Q: The target is a bacterial nucleotidyltransferase domain-containing protein.

Target sequence: MRQEDILKIRRLLEHRREEHERVLWEEVDRITAAASELGIRRVILFGSLLEKKAGLTTDLDLIIVWDTPLSFLERTVELYRRLRPRVAADLLVYTPSEMERMADTPLVRRALEQGKVLYEA

Starting minibinder: MTREEFKRLIRAELDELVKRGEGVTEEEAEEFLREASRRIDEASDARFGRRAFIWLSALRELAARSR

Structure prediction before any mutation:
Amino acid sequence: MRQEDILKIRRLLEHRREEHERVLWEEVDRITAAASELGIRRVILFGSLLEKKAGLTTDLDLIIVWDTPLSFLERTVELYRRLRPRVAADLLVYTPSEMERMADTPLVRRALEQGKVLYEA
Amino acid sequence: MTREEFKRLIRAELDELVKRGEGVTEEEAEEFLREASRRIDEASDARFGRRAFIWLSALRELAARSR
Repeated sequence: MRQEDILKIRRLLEHRREEHERVLWEEVDRITAAASELGIRRVILFGSLLEKKAGLTTDLDLIIVWDTPLSFLERTVELYRRLRPRVAADLLVYTPSEMERMADTPLVRRALEQGKVLYEA
Repeated sequence: MTREEFKRLIRAELDELVKRGEGVTEEEAEEFLREASRRIDEASDARFGRRAFIWLSALRELAARSR
């Protein structure tokens, strides 16, 4: 492989990484902007986007606190339907009372300790 | 655990919620299973285990509080 071809491949991969990172942060911005109109109380980013520089396979992991009478299953499906994430995303949707009761569980506690609050009403 | 085995575990947790009548209908369970299955199928092999853990933990914790 010629040195020029190696450099072109590296530039292409870096461009695709940069594009994916931009898409991830645009998606964060889009979801955050929708939060107040949906009655969302908090959006907490956690997981790989915070832990390291975004790669081509980096997912979007969010805890969303939503004050809604919908059940866990209903609000999960509803938010995926409304937000239609454009990237691979985990949306864990809790009510405010559930967040209080689950703050000591391993998953939620780790997200609260290491995550970033992107929106809070 | 394979992706198909994980989907079967999710289905089992959903069936328990429907059986207990905790405000979950069969239609809601099918919609959730479809969404969860899509999430699992989209995951890379490197990400599958973490995604499976997140969803299964959430369902199991919900079921435990419903008892």

A: Every structure and change in binding described here is computed, not measured.

Q: Are the binder edits E28Q, I54L and R65V an upgrade?

A: Yes, a large predicted upgrade, and this becomes the reference. On helix 2, Q28 hydrogen-bonds to target E74, where glutamate faced a like charge. On helix 3, L54 keeps isoleucine's contact with target L92 and adds F46, D90 and L107, while V65 rests against target R101 and M102. Relieved repulsion and fuller packing may both contribute.

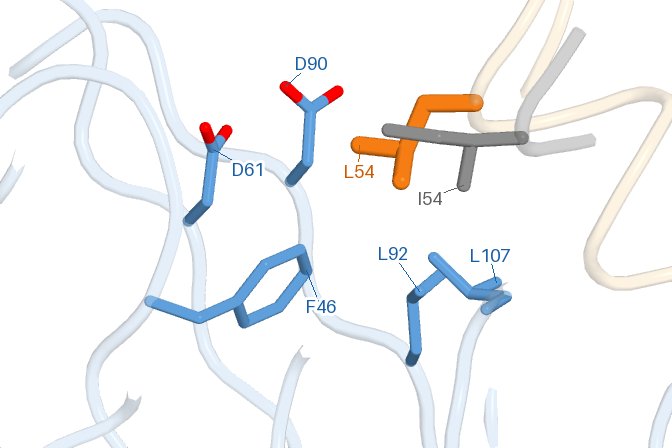
I54L beside target F46, D90, L92 and L107, with the old side chain gray, the new one orange and target residues blue. Only one of the repeated predictions is pictured each time, with dashes for its possible hydrogen bonds; a bond that most other predictions lack is treated as absent in the text.

Q: Should R39K, R50A and S66N bind worse than the reference?

A: Yes, far worse by prediction. K39 still meets target Y80 and N66 gains a hydrogen bond to target R101, but A50 gives up a salt bridge to target E51. Binder R47 also loses its bond to target S48, so weakened polar contacts may be responsible.

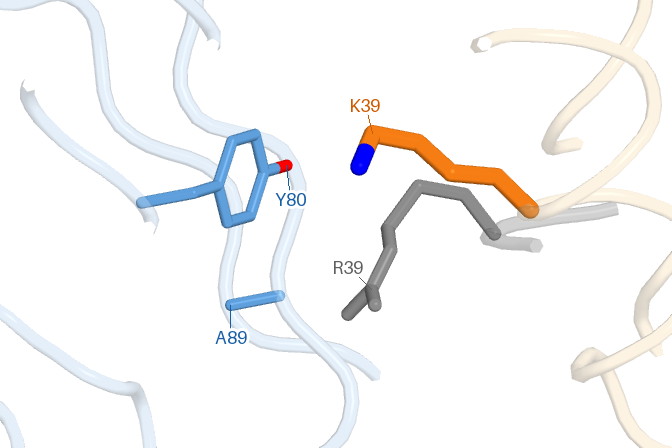
R39K near target Y80 and A89.

Q: Tell me plainly whether L14A, E61P and L62V help or harm.

A: They harm predicted binding greatly. A14, on helix 1, nearly lets go of target L73, and V62 no longer reaches target E98 or M102. P61 loses glutamate's hydrogen bonds to target T105 and the L107 backbone, and proline may also distort helix 3.

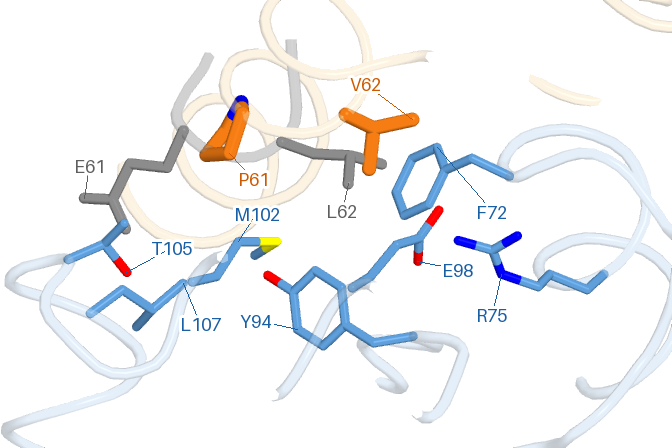
L62V and E61P among target F72, Y94, E98, M102, T105 and L107.

Q: Is the variant with E35K, L54Y and E61D better, worse or the same?

A: Much worse in the model, and the binder shifts position. K35 leaves target Y80 and sits near R84, another positive charge. The shorter D61 loses the hydrogen bonds to target T105 and L107. Y54 keeps leucine's partners, though its bulk could contribute to the shift.

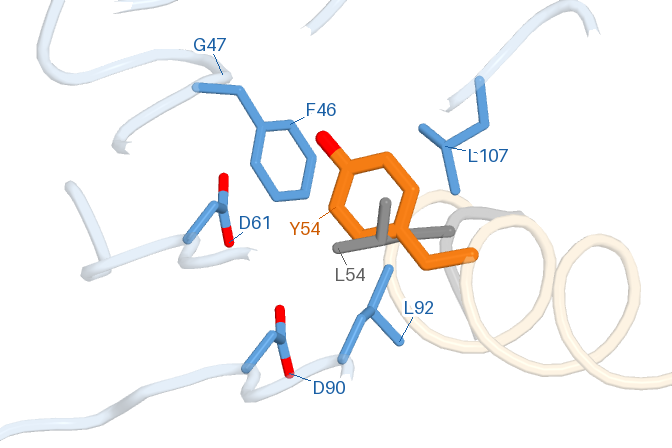
L54Y beside target F46, D61, D90, L92 and L107.

Q: Would you expect A29M, F32M and R39M to help engagement?

A: No, they should hinder it severely. These helix 2 edits remove F32's ring from target F72, L73 and T76, and replace the arginine lying against target Y80. Losing the ring might matter, but the variant has no reliable placement, so its contacts cannot tell us.

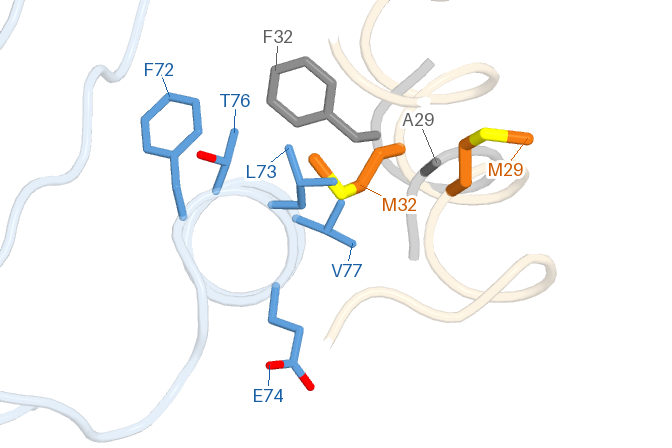
F32M and A29M laid onto the reference pose, near target F72, L73 and T76.

Q: If Q28E, E35K and R47F were made, would binding suffer?

A: Yes, predicted binding suffers badly, and no trustworthy complex emerges. E28 restores a negative charge where glutamine bonded to target E74, and K35 reverses the charge beside target Y80. Phenylalanine cannot reproduce R47's hydrogen bond to target S48 or salt bridge to D59. Any of these could be costly.

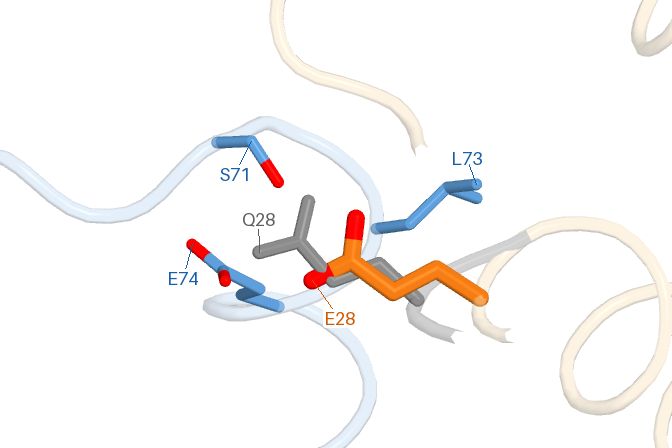
Q28E near target S71, L73 and E74.

Q: Are E35M, R50M and E61Q an upgrade?

A: No, a steep predicted downgrade. M35 stays against target Y80, but uncharged M50 forfeits the salt bridge to target E51. Q61 keeps the hydrogen bond to target T105 but loses the one to L107's backbone, whose amide plausibly prefers a carboxylate. Binder W55 also loses its bond to target D90.

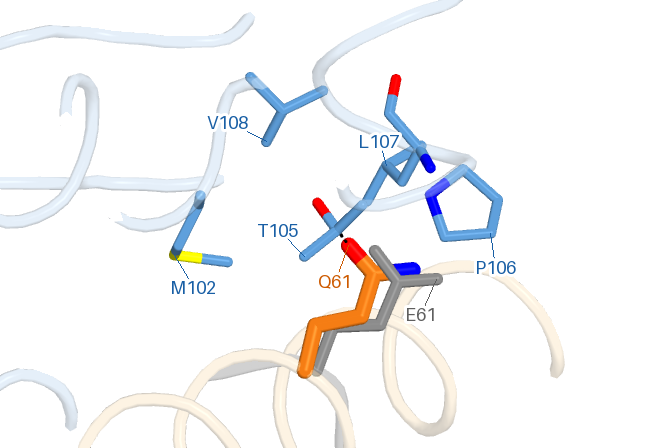
E61Q beside target T105, P106 and L107.

Q: Should L62W bind worse than the reference?

A: No, it should bind better, and it becomes the reference. Tryptophan keeps leucine's contacts with target F72, Y94, E98 and M102 and adds a hydrogen bond to E98. A broad ring carrying a hydrogen-bond donor seems well suited to this greasy patch with an acidic edge.

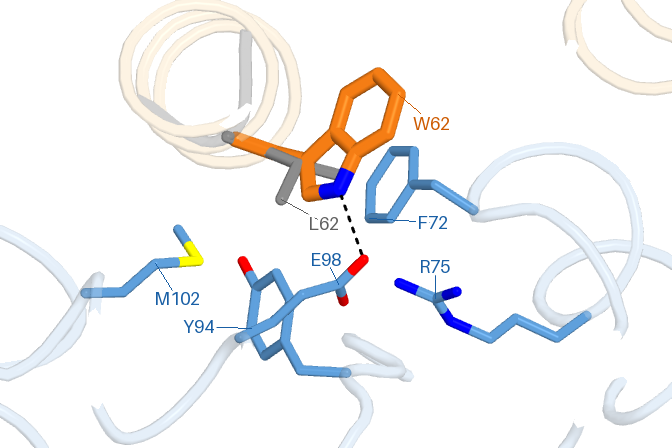
L62W among target F72, Y94, E98 and M102.

Q: Do V24I, E35Q and E61S help or harm?

A: They do substantial predicted harm. I24, in a loop, only grazes target L73, as valine did, and Q35 stays on target Y80. Serine looks like the main problem, since S61 loses the hydrogen bonds to target T105 and L107. Neighbouring binder W62 also slips off target Y94 and M102.

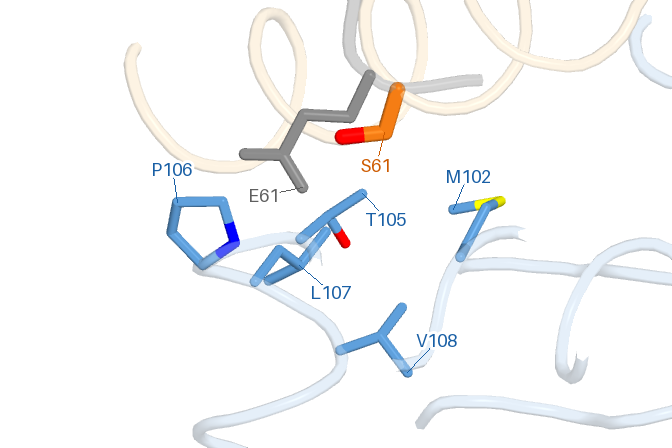
E61S near target M102, T105 and L107.

Q: Is A46E better, worse or the same?

A: About the same, as computed, so it is not kept. Alanine on helix 3 had no lasting target contact, whereas glutamate hydrogen-bonds to target T57. Such a bond may merely replace one with water.

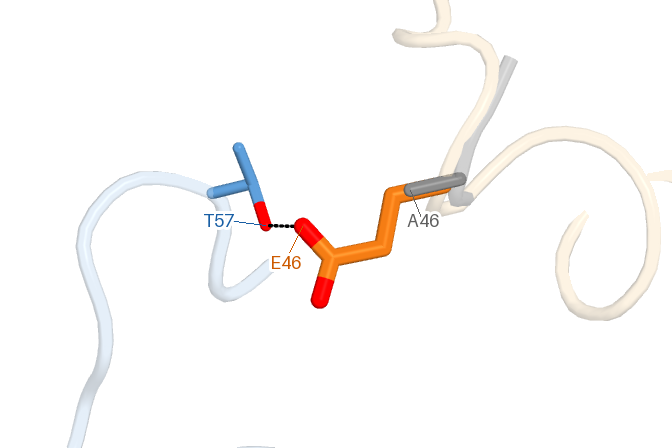
A46E beside target T57.

Q: Would you expect E42N, R47K and V65I to help?

A: No, predicted engagement hardly changes, and the reference stays. Binder position 42 remains clear of the target. K47 still touches target T57 but loses the D59 salt bridge. I65 extends beyond target M102 to E98 and R101, while binder W62 loses packing against E98 and M102. Gains and losses may cancel.

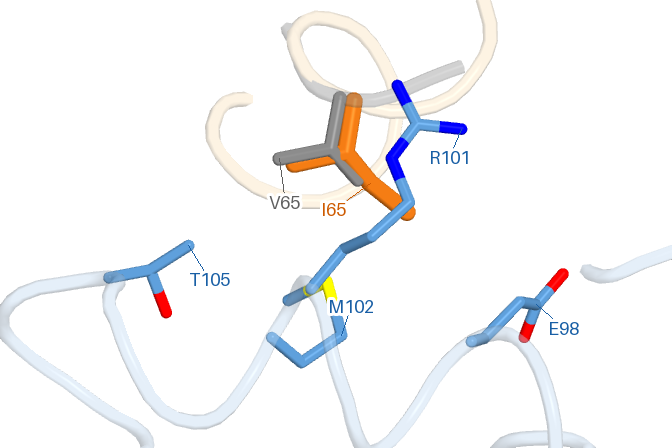
V65I beside target E98, R101 and M102.

Q: Would binding suffer with A29V?

A: No, it should hold steady, and the edit is left out. Both side chains just brush target L73, so the extra bulk apparently buries little.

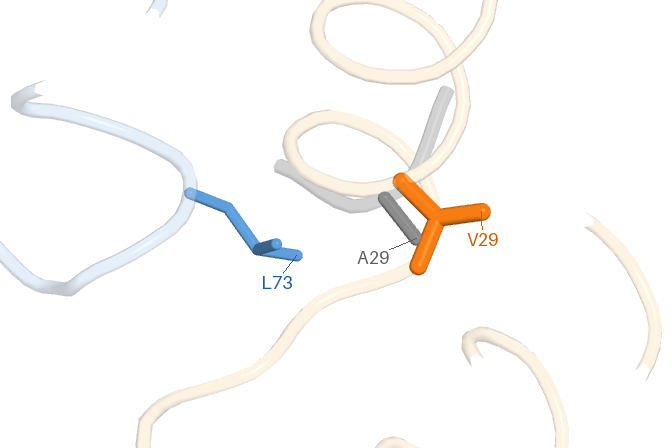
A29V near target L73.

Q: Are E35D, R47M and E61R an upgrade?

A: No, a major predicted downgrade, with no dependable binding arrangement. The edits shorten the side chain against target Y80, remove the charge paired with target D59, and reverse the charge beside target T105 and L107. Their individual costs cannot be separated.

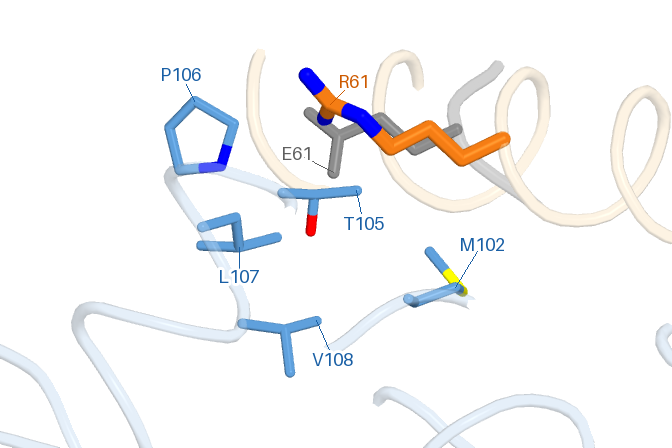
E61R near target T105, P106 and L107.

Q: Should E31A, R39Q and A58F bind worse than the reference?

A: No, they should bind better, and they form the new reference. A31 settles against target V77, and Q39 preserves the contact with target Y80. On helix 3, alanine reached only target L92, whereas F58 also meets F72 and Y94. Filling that aromatic space is a likely benefit, though it is not tested alone. Meanwhile, binder F32 leaves target F72, and binder E61 leaves target T105.

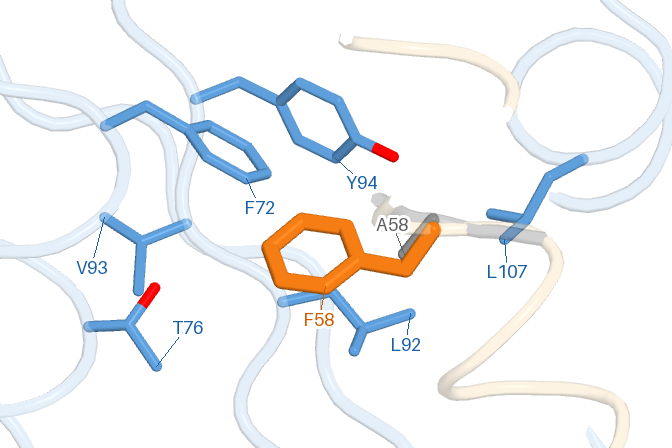
A58F among target F72, L92 and Y94.

Q: Do A29F, F58K and E61D help or harm?

A: They harm modelled binding heavily. F29 finds no stable partner. K58 bonds to target L91's backbone but abandons L92 and Y94, bringing a charge into largely nonpolar surroundings. D61 bonds to target Y94 instead of L107's backbone. These new bonds apparently cannot repay what is lost.

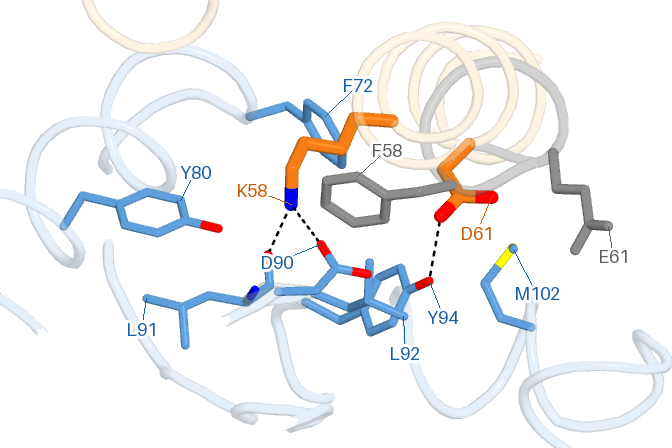
F58K and E61D near target F72, L91, L92, Y94 and M102.

Q: Is W55F better, worse or the same?

A: Far worse, by prediction. Tryptophan on helix 3 lies against target T76 and Y80 and hydrogen-bonds to D90. Phenylalanine, smaller and without a ring NH, keeps only Y80. Because this edit comes alone, it suggests that an aromatic ring is not enough here.

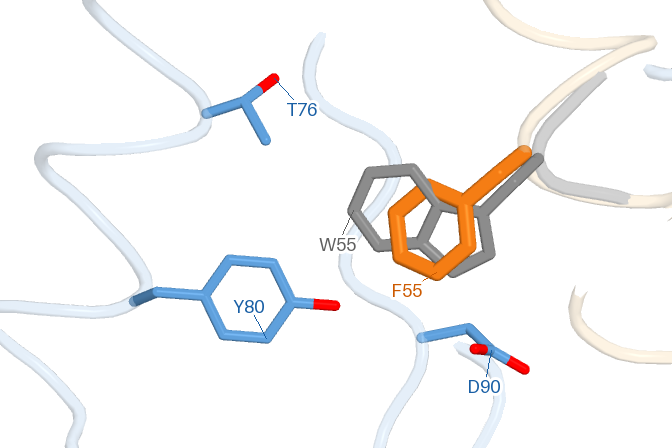
W55F beside target T76, Y80 and D90.

Q: Would you expect Q28M, R51F and V65S to help?

A: No, they should hinder engagement greatly, and the model cannot place the binder with certainty. The edits remove Q28's hydrogen-bonding amide from target S71 and E74, R51's charge from target D59 and D90, and V65's nonpolar surface from target M102. Which loss dominates is unresolved.

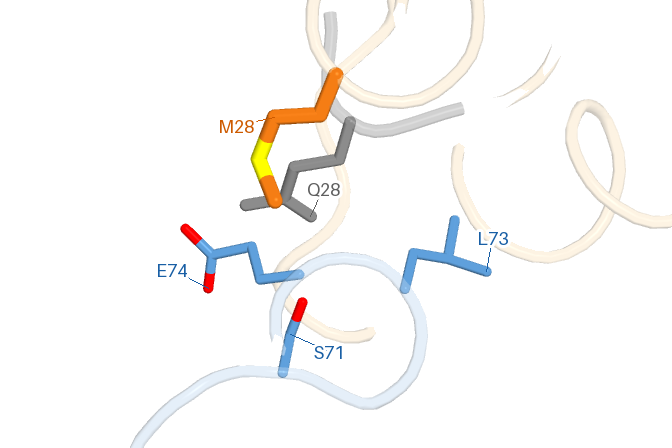
Q28M laid onto the reference pose, near target S71, L73 and E74.

Q: Which design comes out best?

A: The one carrying E28Q, E31A, R39Q, I54L, A58F, L62W and R65V. It is predicted to bind far better than the start, with a confidently modelled interface.

Final sequence: MTREEFKRLIRAELDELVKRGEGVTEEQAEAFLREASRQIDEASDARFGRRAFLWLSFLREWAAVSR

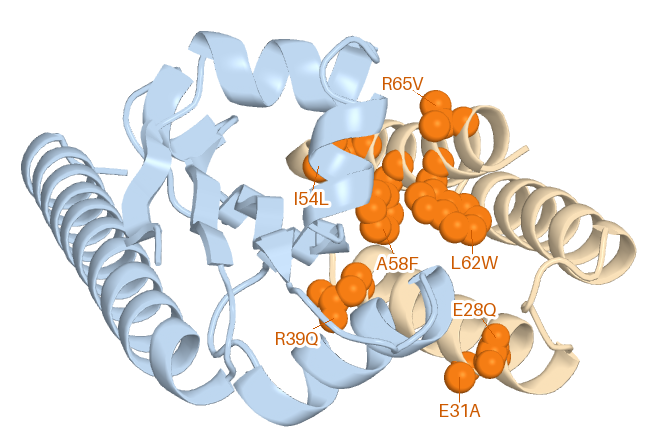
The whole final complex, with the target pale blue, the binder pale orange and side chains that differ from the start as orange spheres.

Q: What does this target want from a binder?

A: The predictions favor a nonpolar face on helix 3, with binder L54, F58, W62 and V65 covering target F46, L92, F72, Y94 and M102. The clearest evidence is for tryptophan at binder positions 55 and 62, where it both packs and hydrogen-bonds, to target D90 and E98 respectively.

The other preferences come from grouped edits and are less certain. Binder arginines 47, 50 and 51 suit the acidic patch of target D59, D61 and D90, although a variant with K47 holds level. Binder E61 suits target L107's backbone, and every variant replacing it fares much worse. On helix 2, the predictions favor neutral Q28 beside target E74, F32 against target L73 and T76, and E35 and Q39 along target Y80.

They argue against placing like charges together, stripping positive charge from the acidic patch, and shrinking or charging the nonpolar core. Valine at binder position 29 and glutamate at 46 offer no clear predicted gain.